Researcher: The target is urease subunit gamma from Corynebacterium glutamicum: MHITPREQEKLMIVVAADLARRRKDRGLKLNHPEAVALITYELIEGARDGRTVADLMSWGSTILTRDDVLEGIPEMIPDIQVEATFDDGTKLVTVHNPIR

The starting binder is an antibody Fv, with heavy (HC) and light (LC) variable domains: VH: QVQLVESGGGVVRPGRSLRLSCAASGFPFIYTSMNWVRQAPGKGLEWVAYISSDGSEKYYRDSVKGRFTISRDDSKNTLYLQMNSLRTEDTAVYYCARAHSIHMGFLQRHYIMDVWGLGTTVTVSS VL: DIVMTQSPLSLSVTPGEPASISCRSSQSLEDDFGNNLLDWYLQKPGHSPQLLIYLAKFLESGVPDRFSGSGSGTEYTLKISRVEAEDVGVYYCMQSYEFSYTFGQGTKLEIK

Folding the sequences together gives this model.
């Protein structure tokens, strides 16, 4: 079975976000890929849940705090952008300074 | 506000050296990759050099390799371009621009030059 | 190096009318994820360049929605649906697919 890079990324987001959630729930601070995966996953699912772009852009900065991640991680992730599917089409969600 | 300010330009003869500085403020410089871009009088834009945020990767256009060195001092939030063995064709306005990181999904990281300085002028003439 | 070729090199437009600028690359700028690593810049007279569009199609913050970008592979287009006086300047495409980054020659937009 051949999986395209986009298909691989979708599978990896789900797995990486699940692992990141389990680690966060155990009290571990997340590293860079874990933080990106968890925030990205939540934004994608929020769009599928019918939340608006404006709501997700505001809410996206509340998913993880500085205490949830390793030192320096917030500064390494200045912006996260997700092309996500909404009821009325595919739209871009941009979250500035997602970890505060 | 995000700001980049270049300095160190001037008029020099061929074969001489100059060091350009770019003072950064309003963003976490130590986690940000940087570029130098130049523009000869009446001409288009030309990329010159890149340095990664940790300083471990540096790239140069072929015409400046071996003569120019890009560097950074994170304690001073300052980017540098050391220009040795200057030639008349190096005459230009030199801009610094940040390589702003955008995470597009999980595996995709893209860099855009979203903020540019005002430029500093280098003139190389005999 | 990837060669970027713009056309036209000069464009004179009546205010309120559309404008279109083409950019062609000597090789595909599409990455493995399907992103097109092509950015558009405007340099207004007497100013430093400013980013307008990135990844061929996304508008930078603060750029009016009368600007749009499209294209893939080796051919890209910037469009202005209604040209205004403030749009005067030189437009550059740039590839960020590989170092050395390279710009097109520029397209000078003027109001007639």
């Amino acid at each position: 079975m051949h999986i395209t890079p986009r298909e691989q990324e979708k599978l990896m987001i789900v797995v990486a976000a699940d692992l990141a959630r389990r680690r966060k729930d155990r009290g571990l601070k997340l590293n860079h890929p874990e933080a990106v995966a968890l925030i990205t996953y939540e934004l994608i699912e929020g769009a599928r849940d019918g939340r608006t772009v404006a709501d997700l852009m505001s809410w996206g900065s509340t998913i993880l705090t500085r205490d949830d991640v390793l030192e320096g991680i917030p500064e390494m992730i200045p912006d996260i952008q997700v092309e996500a599917t909404f009821d009325d089409g595919t739209k871009l969600v941009t979250v500035h300074n997602p970890i505060r | 506000q995000v700001q980049l300010v270049e300095s160190g330009g001037g008029v020099v003869r061929p074969g001489r050296s100059l060091r350009l500085s770019c003072a950064a403020s309003g963003f976490p410089f130590i986690y940000t990759s940087m570029n130098w871009v130049r523009q000869a009088p009446g001409k288009g834009l030309e990329w010159v050099a890149y340095i990664s945020s940790d300083g471990s990767e540096k790239y140069y256009r072929d015409s400046v390799k071996g003569r120019f060195t890009i560097s950074r001092d994170d304690s001073k939030n300052t980017l540098y371009l050391q220009m040795n063995s200057l030639r008349t064709e190096d005459t230009a306005v030199y801009y610094c621009a940040r390589a702003h990181s955008i995470h597009m999904g999980f595996l995709q990281r893209h860099y855009i030059m979203d903020v540019w300085g005002l430029g500093t002028t280098v003139t190389v003439s005999s | 190096d990837i060669v970027m070729t713009q056309s036209p090199l000069s464009l004179s437009v009546t205010p309120g009318e559309p404008a279109s600028i083409s950019c062609r690359s000597s090789q595909s700028l599409e990455d493995d994820f399907g992103n097109n690593l092509l950015d558009w810049y405007l340099q207004k007279p007497g100013h430093s360049p400013q980013l307008l569009i990135y990844l061929a199609k996304f508008l930078e913050s603060g750029v009016p929605d009368r600007f749009s970008g499209s294209g893939s592979g080796t051919e890209y287009t910037l469009k202005i649906s209604r040209v205004e006086a403030e749009d005067v300047g030189v437009y550059y495409c740039m590839q960020s697919y590989e170092f050395s980054y390279t710009f097109g020659q520029g397209t000078k937009l003027e109001i007639k």

Where do they meet?

Modeller: None of these binders has been made or assayed, so structures and binding outcomes alike are predictions. Numbering runs sequentially along each chain, not by an antibody scheme.

CDR-H3 pairs its backbone with the target strand at Asp79 and Gln81, and reaches helices bearing Glu9, Met12, Ile13, His32 and Ala37. CDR-H1 lies against target Glu75 and Met76. The LC meets target Pro5 and Arg6 through CDR-L1, and Glu83 and Leu92 through CDR-L2.

Researcher: Each step is compared with the best design so far, the parent sequence. HC Met104, in CDR-H3, rests on target Gln81 and Leu92. Would HC M104I be a gain or a loss for binding?

Modeller: A predicted loss. Isoleucine only grazes target Glu9 and Gln81, and leaves Leu92. A side chain that branches right beside the backbone may fit poorly here.

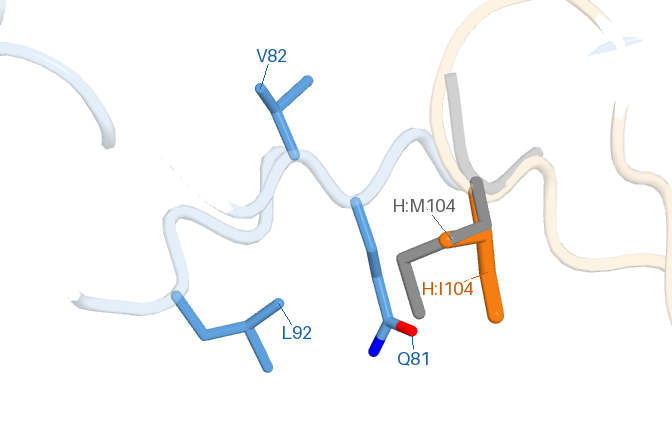
HC M104I, with the old side chain in gray, the new one in orange, and target Gln81, Val82 and Leu92 in blue. Only one of the repeated predictions is pictured each time, with dashes for its possible hydrogen bonds; the text counts only contacts that most of the models share.

Researcher: HC Ile102 touches target Gln81, HC Gly105 pairs with its backbone, and framework LC Tyr54 hydrogen-bonds to it. Is HC I102Y + HC G105T + LC Y54L bad news?

Modeller: Yes, predicted binding suffers badly. No reliable pose emerges, so there are no new contacts to read. Disturbing several partners of target Gln81 at once may be the cause, but no single swap can be blamed.

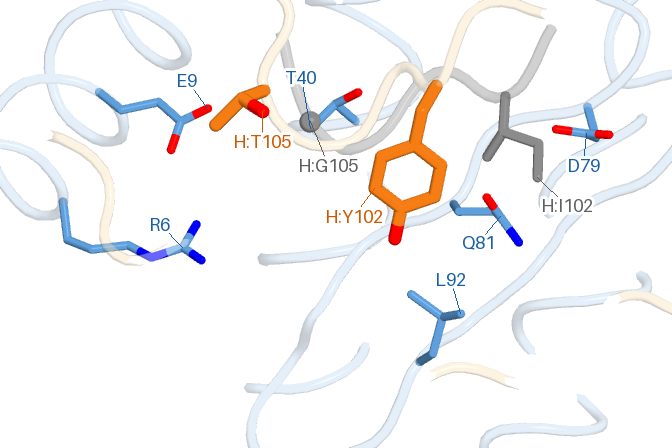
HC G105T and HC I102Y, with target residues including Glu9, Asp79 and Gln81.

Researcher: HC Pro28, in CDR-H1, touches target Glu75, and HC Met104 still meets target Gln81 and Leu92. Does HC P28Y + HC M104N leave binding better or worse?

Modeller: Worse, as modelled. The tyrosine adds a hydrogen bond to target Glu75, but the asparagine only brushes target Arg6 and Gln81, and HC His103 loses target His32. Removing a nonpolar side chain from the strand plausibly hurts, though the swaps are not separated.

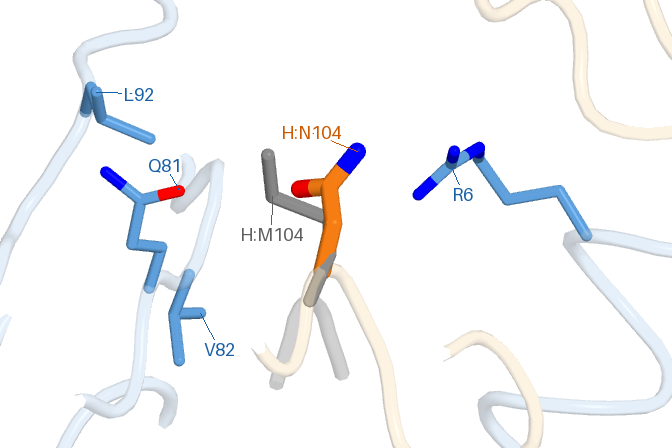
HC M104N, with target Arg6, Gln81, Val82 and Leu92.

Researcher: LC Gly34, in CDR-L1, hardly reaches target Arg6. Characterise the outcome of LC G34E.

Modeller: Essentially unchanged binding is predicted. Glutamate forms a salt bridge with target Arg6, while HC Phe106 loses target Met12 and HC Leu107 stops packing against target Glu9. Those losses, or the cost of stripping water from the charges, may cancel the benefit.

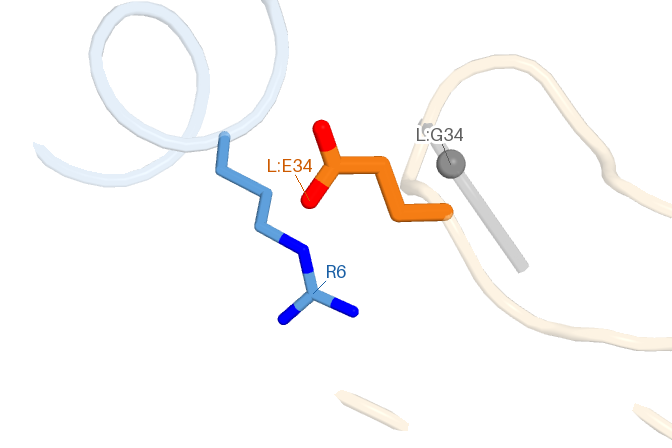
LC G34E, with target Arg6.

Researcher: HC Phe106, in CDR-H3, nestles among target Glu9, Met12, Ile13, Ala16, Pro33 and Ala37, and its backbone hydrogen-bonds to Glu9. Is HC F106H favourable or unfavourable?

Modeller: Unfavourable, by prediction. Histidine touches only target Glu9 and loses the backbone bond, although HC Leu107 picks up target Ile13 and Pro33. A polar ring probably suits this largely hydrophobic patch poorly.

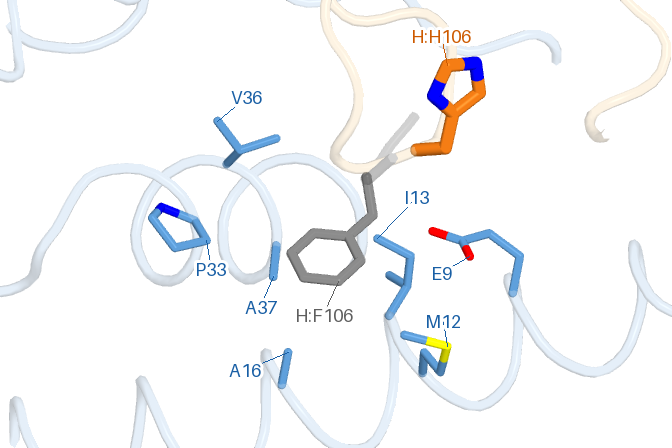
HC F106H, with target residues including Glu9, Met12, Ile13 and Ala37.

Researcher: HC Tyr31, in CDR-H1, lies on target Glu75 and Met76, and LC Tyr54 both touches and hydrogen-bonds to target Gln81. Would HC Y31M + LC Y54L be a gain or a loss?

Modeller: A computed loss. The pose shifts, with methionine against target His32 and Met76, and leucine just skimming target Leu92. HC His100 and HC Ser101 come off target Pro78. Leucine cannot supply the hydroxyl's hydrogen bond, which may matter, but either tyrosine could account for the result.

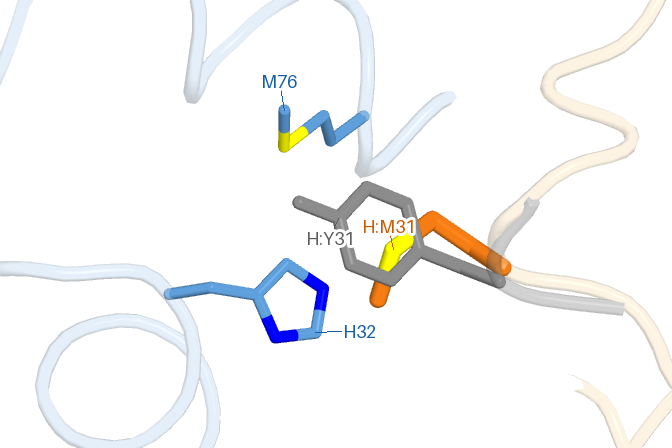
HC Y31M, with target His32 and Met76 and the old binder laid onto the new pose.

Researcher: HC Ser101, in CDR-H3, sits against target Pro78, while LC Asn35, in CDR-L1, grazes target Arg6. Is HC S101A + LC N35F bad news?

Modeller: No, the prediction is neutral. Alanine keeps the proline contact, and phenylalanine makes little of the arginine. A few CDR-H3 contacts drop away without a clear net cost. The serine hydroxyl seems dispensable, unless the swaps offset each other.

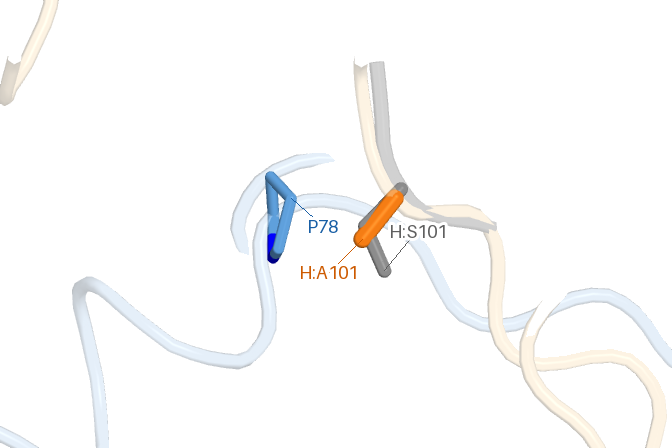
HC S101A, with target Pro78.

Researcher: LC Phe58, in CDR-L2, covers target Glu83 and Leu92. Does LC F58H leave binding better or worse than the parent sequence?

Modeller: Neither; modelled binding looks about equal. Histidine keeps target Leu92 and gives up Glu83, which suggests that packing on that glutamate adds little.

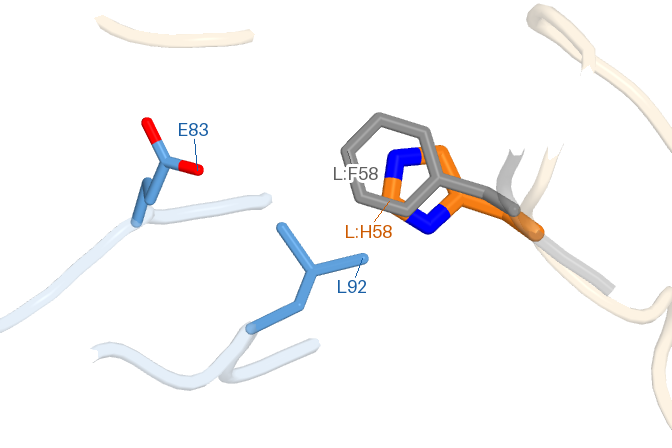
LC F58H, with target Glu83 and Leu92.

Researcher: HC His100, in CDR-H3, touches target Pro78 and hydrogen-bonds to Asp79, and LC Gly34 lies at the fringe of target Arg6. Characterise HC H100Y + LC G34D.

Modeller: Impaired binding is predicted. Tyrosine keeps the histidine's contacts and adds packing on target Asp79, while aspartate forms a salt bridge with target Arg6. However, target Glu9 loses its contact with HC Phe106 and its bond to the HC Leu107 backbone. HC Arg109 also trades target His32 for the Met76 backbone. These indirect changes may outweigh the local gains, and either swap could cause them.

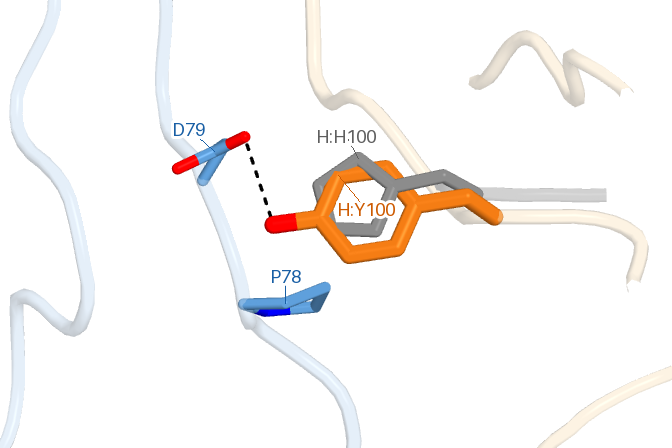
HC H100Y, with target Pro78 and Asp79.

Researcher: Return to LC Phe58, over target Glu83 and Leu92. Is LC F58K favourable or unfavourable?

Modeller: Neither; it looks neutral in the prediction. Lysine hydrogen-bonds to target Gln81 and forms no salt bridge with Glu83. This position apparently does not require a ring. The parent sequence is still the starting design.

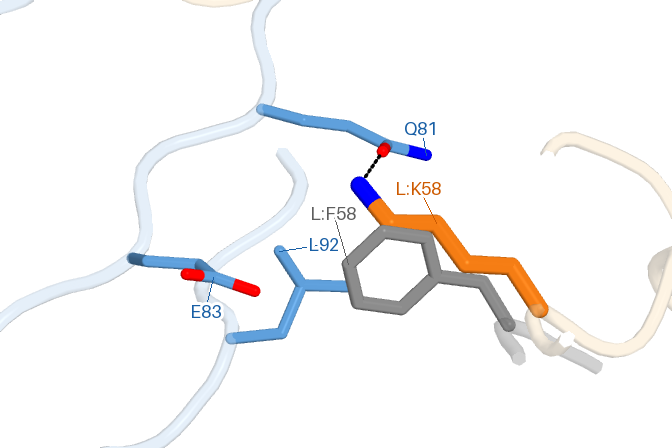
LC F58K, with target Gln81, Glu83 and Leu92.

Researcher: HC Ser101 touches target Pro78. Would HC S101V be a gain or a loss?

Modeller: A predicted gain, and it enters the parent sequence. Valine rests on the same proline, HC Ile102 gains target Asp79, and LC Phe58 slips off target Glu83. Valine probably offers the proline ring more nonpolar surface than serine or alanine does, and its branching may steady the extended loop.

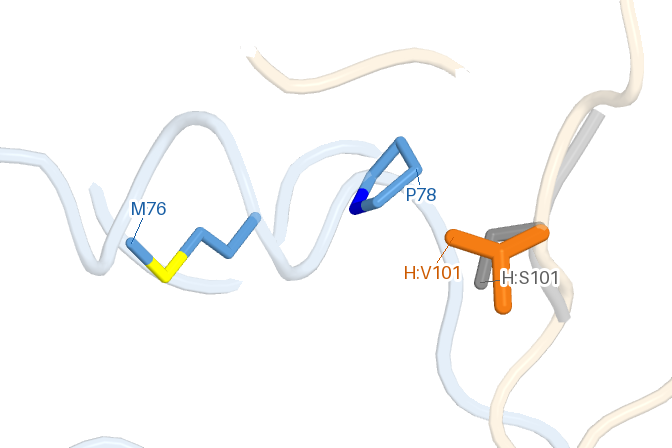
HC S101V, with target Met76 and Pro78.

Researcher: HC Met104 now only brushes target Glu9 and Gln81, LC Phe58 touches target Leu92, and LC Ser96, in CDR-L3, has no lasting target contact. Is HC M104L + LC F58Y + LC S96A bad news?

Modeller: No, mildly good news: predicted binding rises slightly, and all three carry forward. Leucine settles on target Gln81, tyrosine keeps target Leu92 and hydrogen-bonds to Glu83, and alanine makes no steady contact. Leucine is nonpolar and branches farther out than isoleucine, which may suit the strand, but the credit cannot be divided.

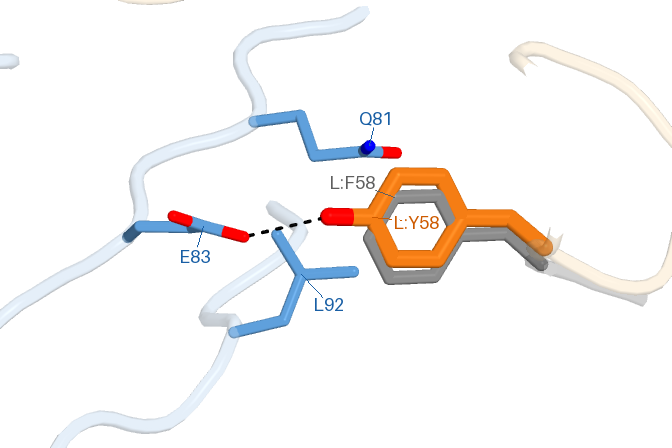
LC F58Y, with target Gln81, Glu83 and Leu92.

Researcher: LC Asp32, in CDR-L1, leans on target Pro5, and LC Tyr58 holds target Glu83 and Leu92. Does LC D32F + LC Y58M leave binding better or worse?

Modeller: Worse, as computed. Phenylalanine stays on target Pro5, and methionine meets target Gln81 and Leu92 without the Glu83 bond. Hydrogen bonds also disappear between LC Tyr54 and target Gln81, and between the HC Leu107 backbone and target Glu9. Since LC position 58 tolerates other swaps, those wider losses or the removed aspartate may matter as much.

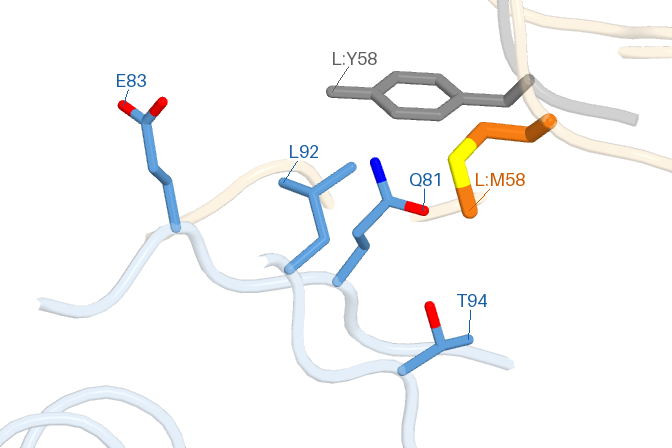
LC Y58M, with target Gln81, Glu83, Leu92 and Thr94.

Researcher: HC Ser53, in CDR-H2, has no consistent target contact, and HC Phe106 occupies the patch around target Met12, Ile13 and Ala37. Characterise HC S53Y + HC F106I.

Modeller: Improved binding is predicted, and both swaps are kept. Tyrosine only grazes target Met76. Isoleucine retains target Met12, Ile13 and Ala37 and the backbone bond to Glu9, while HC His103 gains packing on target His32. The patch seems to need hydrophobicity more than a ring. Still, isoleucine touches less than phenylalanine, so the contacts do not fully explain the gain, and neither swap is isolated.

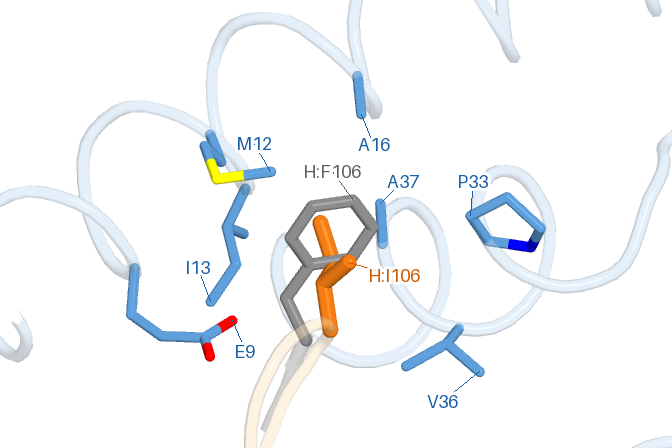
HC F106I, with target residues including Glu9, Met12, Ile13 and Ala37.

Researcher: Which variant ranks highest overall?

Modeller: The one carrying HC S53Y + HC S101V + HC M104L + HC F106I + LC F58Y + LC S96A. It is predicted to bind far better than the start, with a confidently modelled interface: VH: QVQLVESGGGVVRPGRSLRLSCAASGFPFIYTSMNWVRQAPGKGLEWVAYISYDGSEKYYRDSVKGRFTISRDDSKNTLYLQMNSLRTEDTAVYYCARAHVIHLGILQRHYIMDVWGLGTTVTVSS VL: DIVMTQSPLSLSVTPGEPASISCRSSQSLEDDFGNNLLDWYLQKPGHSPQLLIYLAKYLESGVPDRFSGSGSGTEYTLKISRVEAEDVGVYYCMQAYEFSYTFGQGTKLEIK

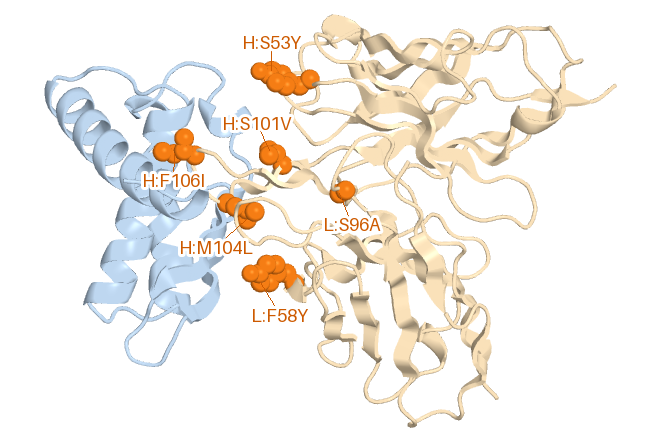
The whole final complex, with the target pale blue, the binder pale orange, and side chains that differ from the start as orange spheres.

Researcher: What does this target want from a binder?

Modeller: The predictions favor a CDR-H3 that spans the target's strand and helices. HC His103, never swapped here, pairs with the backbone of target Asp79 and Gln81, and the backbone at HC 106 and 107 bonds to target Glu9. Around these, the best design uses nonpolar side chains: valine at HC 101 on target Pro78, leucine at HC 104 on target Gln81, and isoleucine at HC 106 in the helical patch. Only the valine's benefit is shown on its own.

They also favor keeping HC Tyr31, HC His100 and LC Tyr54, though that evidence comes from combined swaps. LC 58 is permissive, with tyrosine joining LC Lys57 at target Glu83. They argue against histidine at HC 106, isoleucine or probably asparagine at HC 104, and changing several partners of target Gln81 in ways that risk its hydrogen bonds. An added salt bridge to target Arg6 brings no predicted gain.